Client: A phenylalanine sits on a target loop, near a helix and some strands that carry more aromatic residues. What am I trying to bind there?

Consultant: The DUF3168 domain-containing protein from Moraxella bovis, or possibly one domain of it.

Client: The target sequence is: MDNYFGVGLALTDLLKTLQHQGEPLFRRVDFLQSLNDVSEQRQITPACYVVYRGDTVGDTAGRGERVKVSQRYSVIIAISHSASQINAYDSVQVAGEIIPFVLRQLQGVKVVPYASPLKRVGSDVAGFSNAFSYYPFTFSTDITI

My starting design, a 72-residue minibinder, is: SKFMDLLKSEDGPEMTELFAQYQKSMGSGDKSIKKKLSKKQLKKLKKFIEEFLKEFEFAEANFSMLDDFFNN

Predicted structure:
């Protein structure tokens, strides 16, 4: 493992490959430190953000030389409140098509060979601004460092 | 699923529009939509959003936010 955030980078690349009806599902996919880094003035939706949520240090591995770490990443789907032909999806289409599709692509997937399959972990809370809604889905994965 | 059934029902298009207005209202803090809707529409909208939250396994805090919106 050459990068502690290698799972986050690979997850971002995976989300960039997702398609709906032959077109990219997301107009933008970014790996961010925080949603605070999002410029809503320039936001293009549907967008997806990968945000690192921290780790939990677990048991030692090997002969005590390595440490098992559970990392958490949120996959955050952002949509516009505007229902227009310029925006690819409205809130209903996100709920009925985008969210189920993304969750099926991620649950149980090994994003990189050295990380455990993604497992959805609960307690996600939707966020709202004047112009956008944010639907987070948080996943856990284990790595050894 | 119950959410997908509601989405495909005759009420689906109306609930979609109202859900978008709920999202705007949550973001702005402007609850004027509650005064514009009938008791029947409010009940249907609350149920629609509840089924969305259940379908995608959102935390209980989201249900509390929903209840606060409709009760206040």
């Amino acid at each position: 493992m050459d990068n502690y955030f290698g799972v986050g980078l690979a997850l971002t690349d995976l989300l960039k490959t997702l398609q709906h009806q032959g077109e990219p599902l997301f107009r933008r996919v970014d790996f961010l430190q925080s949603l605070n880094d999002v410029s809503e003035q320039r936001q293009i939706t549907p967008a997806c953000y990968v945000v690192y949520r921290g780790d939990t240090v677990g048991d030692t591995a090997g002969r005590g030389e390595r440490v098992k770490v559970s990392q958490r990443y949120s996959v955050i789907i952002a949509i516009s409140h505007s229902a227009s032909q310029i925006n690819a999806y409205d809130s209903v289409q996100v709920a009925g098509e985008i969210i189920p599709f993304v969750l099926r692509q991620l649950q149980g997937v090994k994003v990189v060979p050295y990380a455990s399959p993604l497992k959805r972990v609960g307690s996600d809370v939707a966020g709202f601004s004047n112009a956008f809604s944010y639907y987070p889905f948080t996943f856990s994965t284990d790595i050894t460092i | 699923s119950k959410f997908m059934d509601l989405l495909k029902s005759e009420d689906g298009p109306e609930m979609t529009e109202l859900f978008a207005q709920y999202q705007k209202s949550m973001g702005s803090g402007d609850k004027s939509i509650k005064k514009k809707l009938s008791k029947k529409q409010l009940k249907k909208l609350k149920k629609f959003i509840e089924e969305f939250l259940k379908e995608f396994e959102f935390a209980e805090a989201n249900f509390s936010m929903l209840d606060d919106f409709f009760n206040n």

Consultant: Every structure and every effect on binding here is a computational judgment, not a measurement. Each step is compared with the running best. Mutated residues are the binder's, and the partners they contact are the target's.

Client: Could Phe3→Ile boost binding?

Consultant: No, binding is predicted to stay level. In the first helix, Phe3 rests against Ala95, while isoleucine only grazes Gly96. The ring seems dispensable, and the starting design remains the running best.

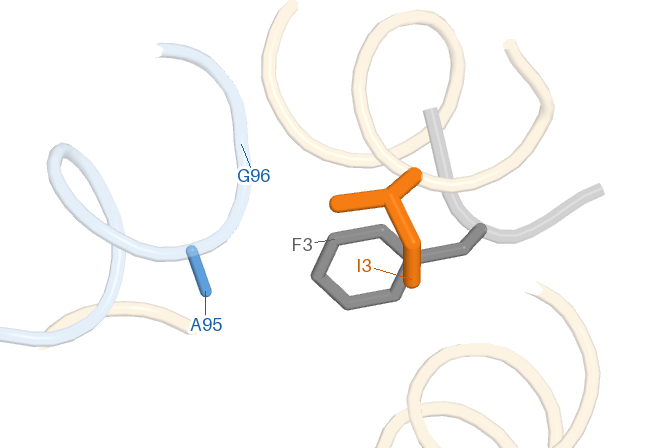
Phe3→Ile near target Ala95 and Gly96, with the old side chain gray, the new one orange and target residues blue. The close-ups each come from a single predicted structure, whose polar contacts are dashed; the text goes by what most predictions agree on, which may be fewer bonds.

Client: What are Glu17→Lys and Leu66→Ala together likely to do?

Consultant: They are predicted to enhance binding, so both carry forward. Neither position, in the second and fifth helices respectively, holds a steady target contact before or after. The contacts don't explain the gain, and neither mutation can take sole credit.

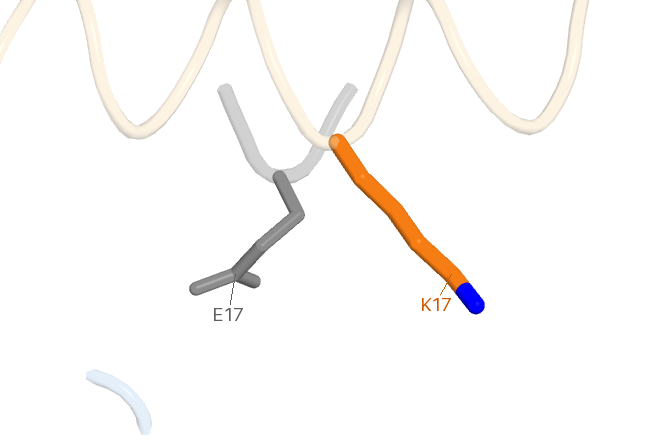
Glu17→Lys, with no target residue close enough to draw.

Client: Is Leu7→Tyr an improvement or a regression?

Consultant: A predicted improvement, and the new running best. Leu7, in the first helix, hardly reaches Gly96. Tyrosine lies against it and hydrogen bonds to Glu97. Glycine leaves room for a ring, and the added contact apparently outweighs a lost hydrogen bond between binder Ser28 and target Asn130.

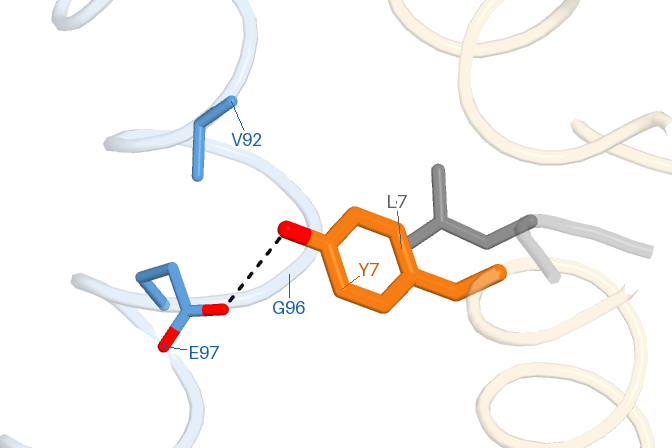
Leu7→Tyr with target Val92, Gly96 and Glu97.

Client: Is Met4→Arg with Phe19→Tyr expected to enhance or reduce affinity?

Consultant: Expected to reduce it. In the first helix, arginine loses methionine's faint contact with Gly96 and Pro100. In the second, Tyr19 trades packing against Ala95 for a hydrogen bond to Tyr135. Added polarity may suit these nonpolar spots poorly, but either mutation could be responsible.

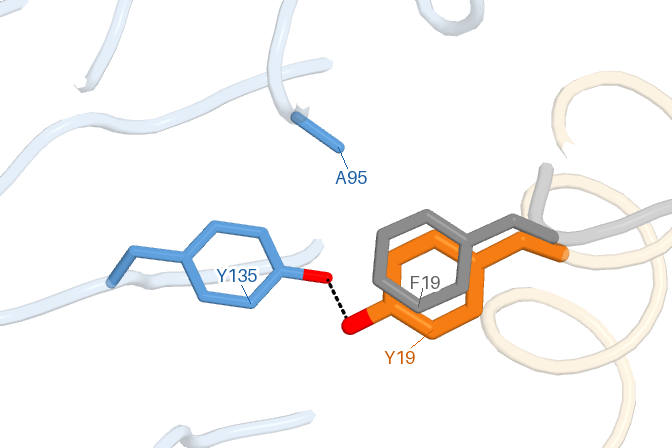
Phe19→Tyr with target Ala95 and Tyr135.

Client: Predict the consequence of Phe19→Met with Gly27→Val.

Consultant: Much weaker engagement is expected. Met19 gives up Ala95 and just brushes Tyr135. Further along the second helix, valine presses against Phe128, Ser129 and Asn130, which glycine only skims. Binder Met26 loses target Phe128, among other shifts. Either the missing ring or crowding at the loop could be the cause.

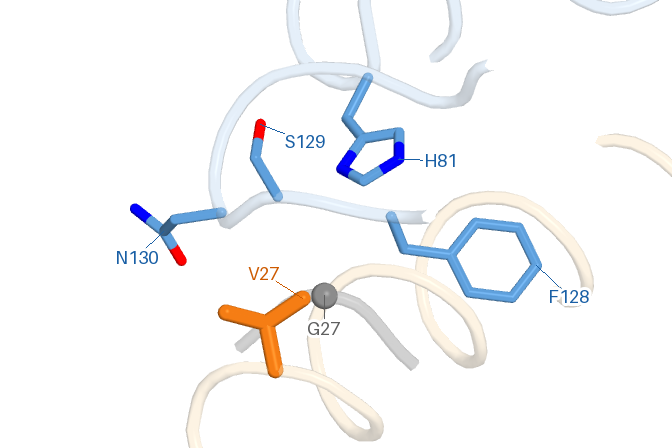
Gly27→Val with target His81, Phe128, Ser129 and Asn130.

Client: Could Met65→Glu strengthen binding?

Consultant: Yes, the predicted gain is large, and it joins the running best. Met65, in the fifth helix, only grazes Val125, Ala126 and Phe128. Glutamate settles against Phe128, perhaps using its carbon stem while its charge stays in water. Binder Tyr7, Gln23 and Phe58 gain contacts with target Glu97, Ser133 and Ala126 respectively, although binder Asn62 loses its bond to Asp124. The benefit may come from better overall seating.

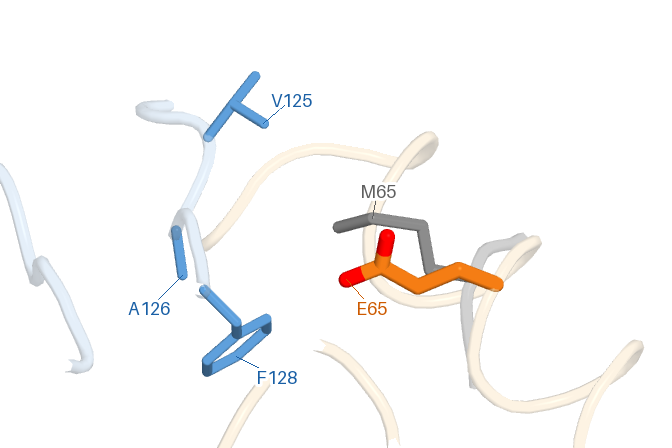
Met65→Glu with target Val125, Ala126 and Phe128.

Client: What's Tyr7→Phe likely to do?

Consultant: It is predicted to diminish binding. The ring still lies against Gly96 and Glu97, but the hydrogen bond to Glu97 disappears. Since only the hydroxyl is removed, that bond appears to matter. Tyr7 stays.

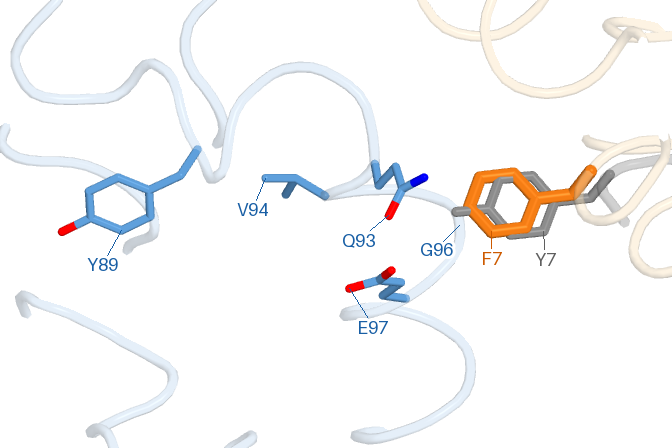
Tyr7→Phe with target Tyr89, Gln93, Val94, Gly96 and Glu97.

Client: Is Asn62→Ile an improvement or a regression?

Consultant: A large predicted regression. Asn62, in the fifth helix, contacts Val125 and Ala126 and hydrogen bonds to the Ala126 backbone. Isoleucine keeps only Val125, and binder Tyr7 loses target Glu97. A new salt bridge from binder Glu57 to target Arg120 doesn't compensate. The loop's backbone seems to need a polar partner.

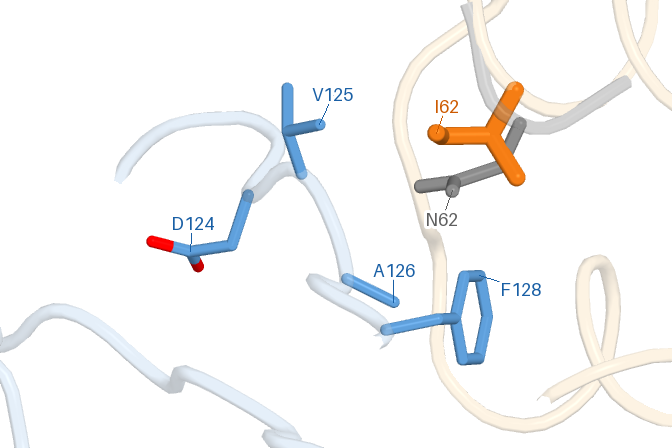
Asn62→Ile with target Asp124, Val125, Ala126 and Phe128.

Client: Is Phe58→Asp expected to enhance or reduce affinity?

Consultant: Expected to reduce it sharply. From a binder loop, Phe58 nestles among Asp124, Ala126, Tyr135 and Phe137. With aspartate, no reliable bound arrangement emerges. A small acid presumably leaves that aromatic pocket unfilled, and may repel Asp124.

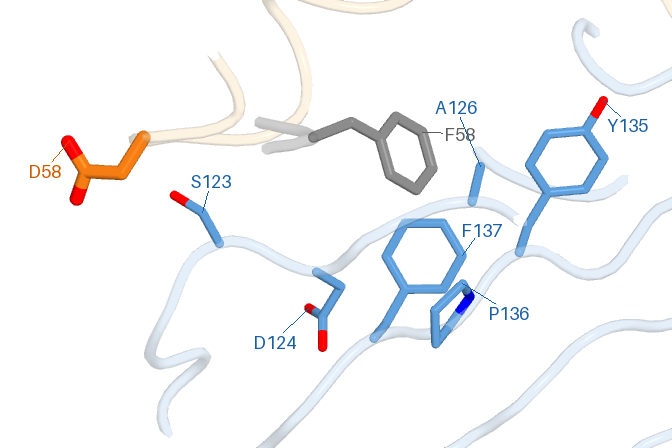
Phe58→Asp, laid onto the earlier design's pose, with target Ser123, Asp124, Ala126, Tyr135, Pro136 and Phe137.

Client: Predict the consequence of Phe52→Val.

Consultant: The prediction is far weaker engagement. Phe52, in the fourth helix, covers Ala95, Ile99 and Tyr135, linking a target helix and strand. The valine variant can't be placed with confidence. Valine is hydrophobic too, but probably too short to span that patch.

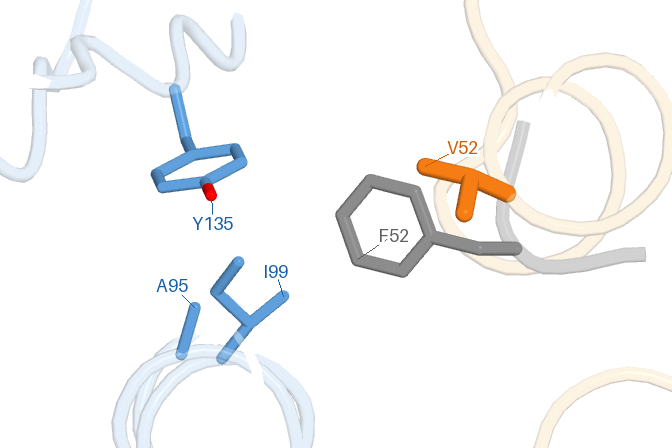
Phe52→Val with target Ala95, Ile99 and Tyr135.

Client: Could Phe58→Trp with Asn62→Glu boost binding?

Consultant: No, the pair is predicted to reduce binding greatly, and the complex becomes too uncertain to assign contacts. Tryptophan may overfill the pocket by Tyr135 and Phe137, while glutamate lacks asparagine's hydrogen bond donor. This step can't separate those effects.

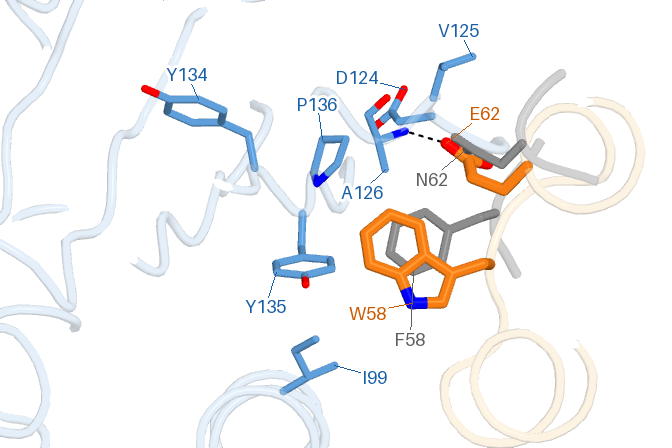
Phe58→Trp and Asn62→Glu with target Ile99, Asp124, Val125, Ala126, Tyr134, Tyr135 and Pro136.

Client: What's Lys24→Glu likely to do?

Consultant: It is expected to diminish binding. Both side chains rest against His81 from the second helix, while binder Tyr7 shifts its packing from target Glu97 toward Val92. The target has several acidic residues, so reversing the charge may be unfavorable, but the contacts don't settle it.

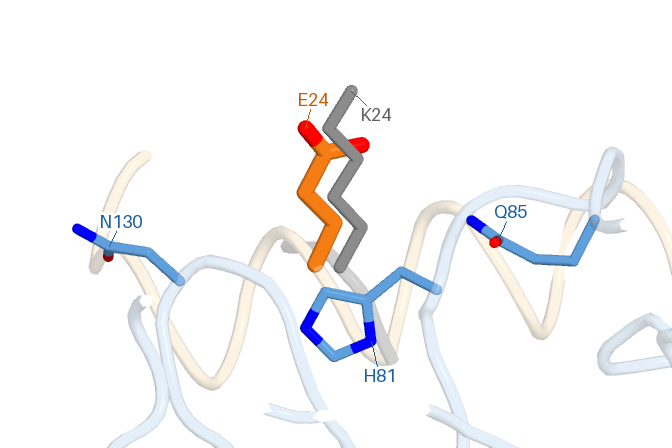
Lys24→Glu with target His81, Gln85 and Asn130.

Client: Is Gln23→Met an improvement or a regression?

Consultant: A predicted regression. Gln23, in the second helix, lies against Phe128 and hydrogen bonds to Ser133 and Tyr135. Methionine touches Ile79, Ser91, Phe128 and Tyr135 but loses those bonds. Broader packing apparently can't replace an amide that satisfies the target's hydroxyls.

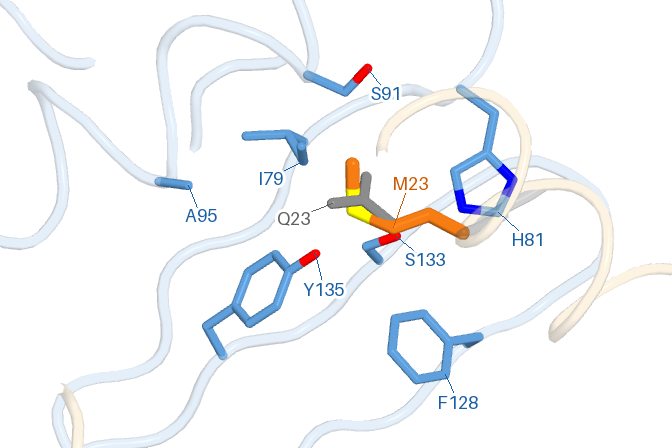
Gln23→Met with target Ile79, His81, Ser91, Ala95, Phe128, Ser133 and Tyr135.

Client: Is Ala59→Ile expected to enhance or reduce affinity?

Consultant: Expected to reduce it greatly. This loop alanine touches Ser123 and Val125 and makes a backbone-to-backbone hydrogen bond with Asp124. Isoleucine keeps all that and adds packing against Asp124, so the contacts don't explain the loss. Branching so near the backbone might strain the loop.

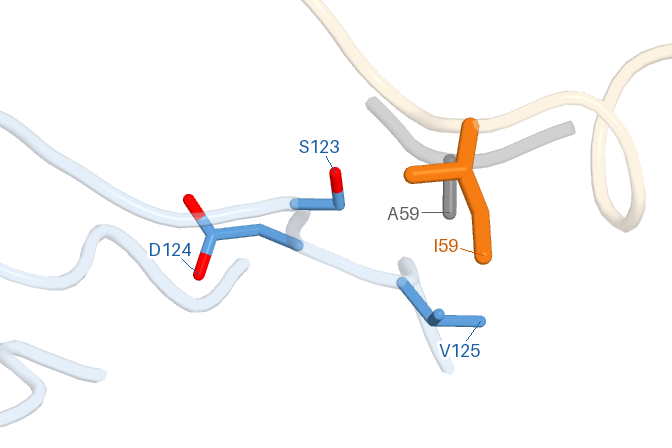
Ala59→Ile with target Ser123, Asp124 and Val125.

Client: Predict the consequence of Phe58→Leu.

Consultant: Much weaker engagement is predicted. Leucine keeps Asp124 but loses Ala126, Tyr135 and Phe137. Being hydrophobic seems insufficient here, as the pocket appears to need phenylalanine's reach and flat shape.

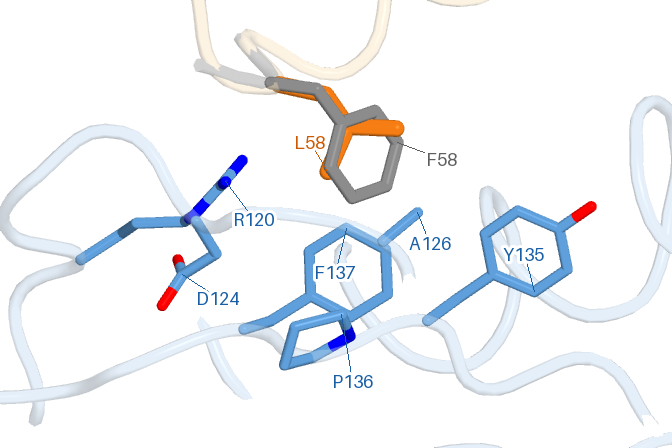
Phe58→Leu with target Arg120, Asp124, Ala126, Tyr135, Pro136 and Phe137.

Client: Could Gln21→Ser boost binding?

Consultant: No, it is predicted to reduce binding. Neither residue holds a steady target contact, so the interface offers no explanation. Serine favors helices less than glutamine does and might loosen the second helix.

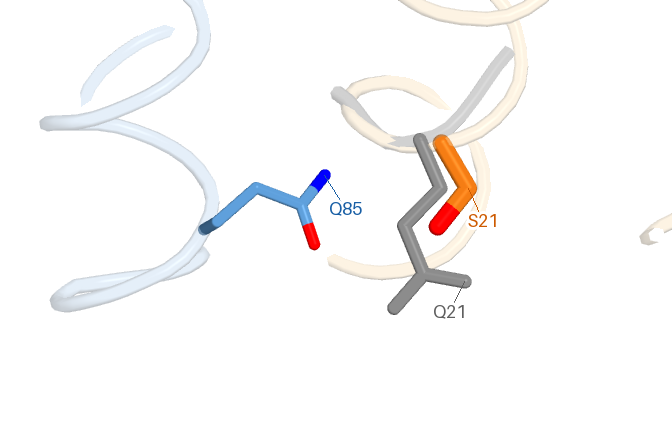
Gln21→Ser near target Gln85.

Client: What are Phe58→Ile and Asn62→Phe together likely to do?

Consultant: They are expected to diminish binding severely, leaving no trustworthy pose. The pair removes both the ring beside Tyr135 and Phe137 and the amide that bonds to Ala126. Single mutations at either position are predicted to be costly, so both may contribute.

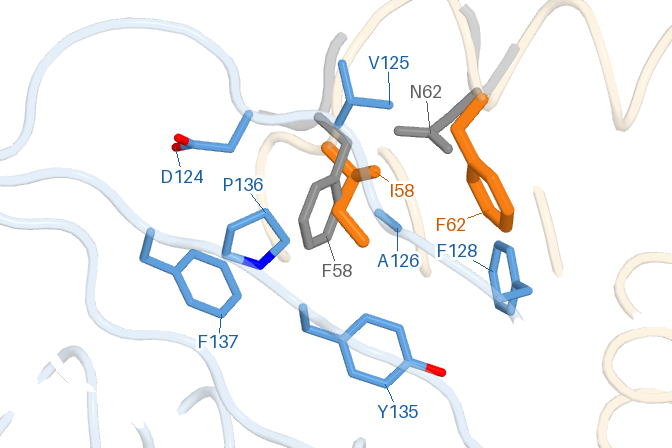
Phe58→Ile and Asn62→Phe with target Asp124, Val125, Ala126, Phe128, Tyr135, Pro136 and Phe137.

Client: Is Gly27→Met an improvement or a regression?

Consultant: A large predicted regression. Glycine skims Phe128, Ser129 and Asn130. Methionine presses against the latter two, and binder Tyr7 loses its hydrogen bond to target Glu97. A side chain here may wedge the partners out of position, which also fits the earlier valine variant.

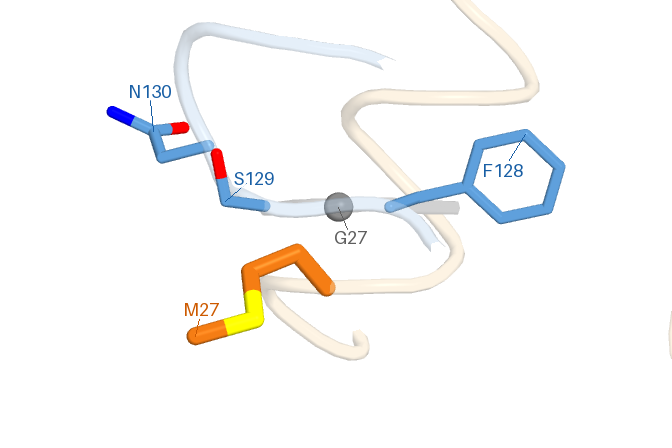
Gly27→Met with target Phe128, Ser129 and Asn130.

Client: Is Ala59→His expected to enhance or reduce affinity?

Consultant: Expected to do neither, so alanine stays. Histidine preserves the contacts with Ser123 and Val125 and the backbone bond to Asp124. Size alone therefore seems not to be isoleucine's problem, and its branching remains a plausible cause.

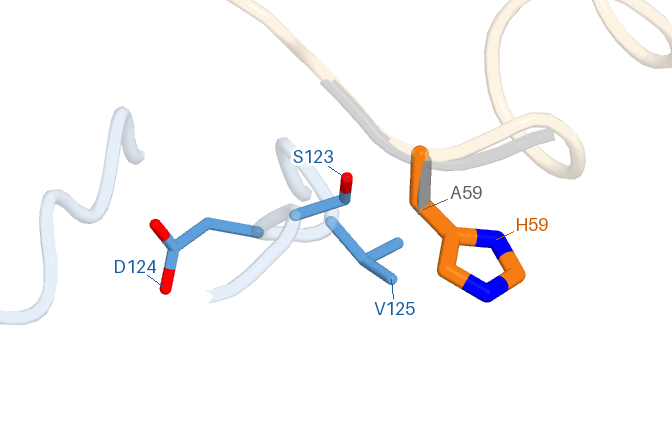
Ala59→His with target Ser123, Asp124 and Val125.

Client: Which design comes out best overall?

Consultant: The one carrying Leu7→Tyr, Glu17→Lys, Met65→Glu and Leu66→Ala. It is predicted to bind far better than the starting design, with a confidently modelled interface.

Its sequence is: SKFMDLYKSEDGPEMTKLFAQYQKSMGSGDKSIKKKLSKKQLKKLKKFIEEFLKEFEFAEANFSEADDFFNN

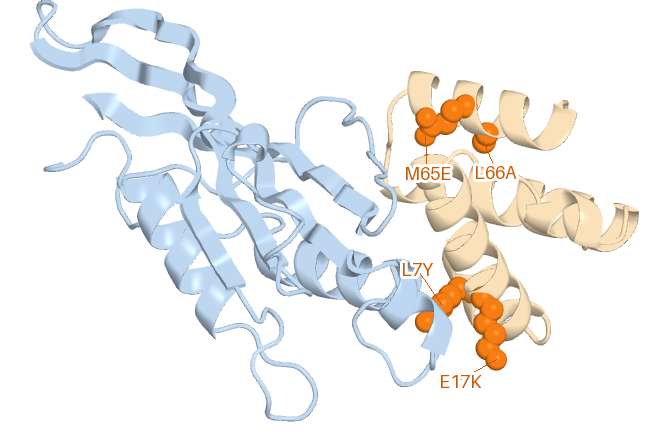
The final complex, target pale blue and binder pale orange, with side chains that differ from the start as orange spheres.

Client: So what does this target want from a binder?

Consultant: The predictions favor an aromatic core, with binder Phe52 over target Ala95, Ile99 and Tyr135, and binder Phe58 against target Tyr135 and Phe137. Binder Phe19 and Phe56 extend that packing along the target helix, though neither is tested alone.

Around the core, they favor well-placed polar groups on the binder: the Tyr7 hydroxyl for target Glu97, the Gln23 amide for target Ser133 and Tyr135, and the Asn62 amide for the target's Ala126 backbone. Binder Glu65 suits target Phe128, and alanine or histidine at binder position 59 suits the backbone pairing with target Asp124.

They argue against shrinking the core rings, swapping those polar groups for hydrophobic ones, adding bulk at binder Gly27, or placing isoleucine at 59, glutamate at 24 or serine at 21. Extra contact alone doesn't ensure better predicted binding.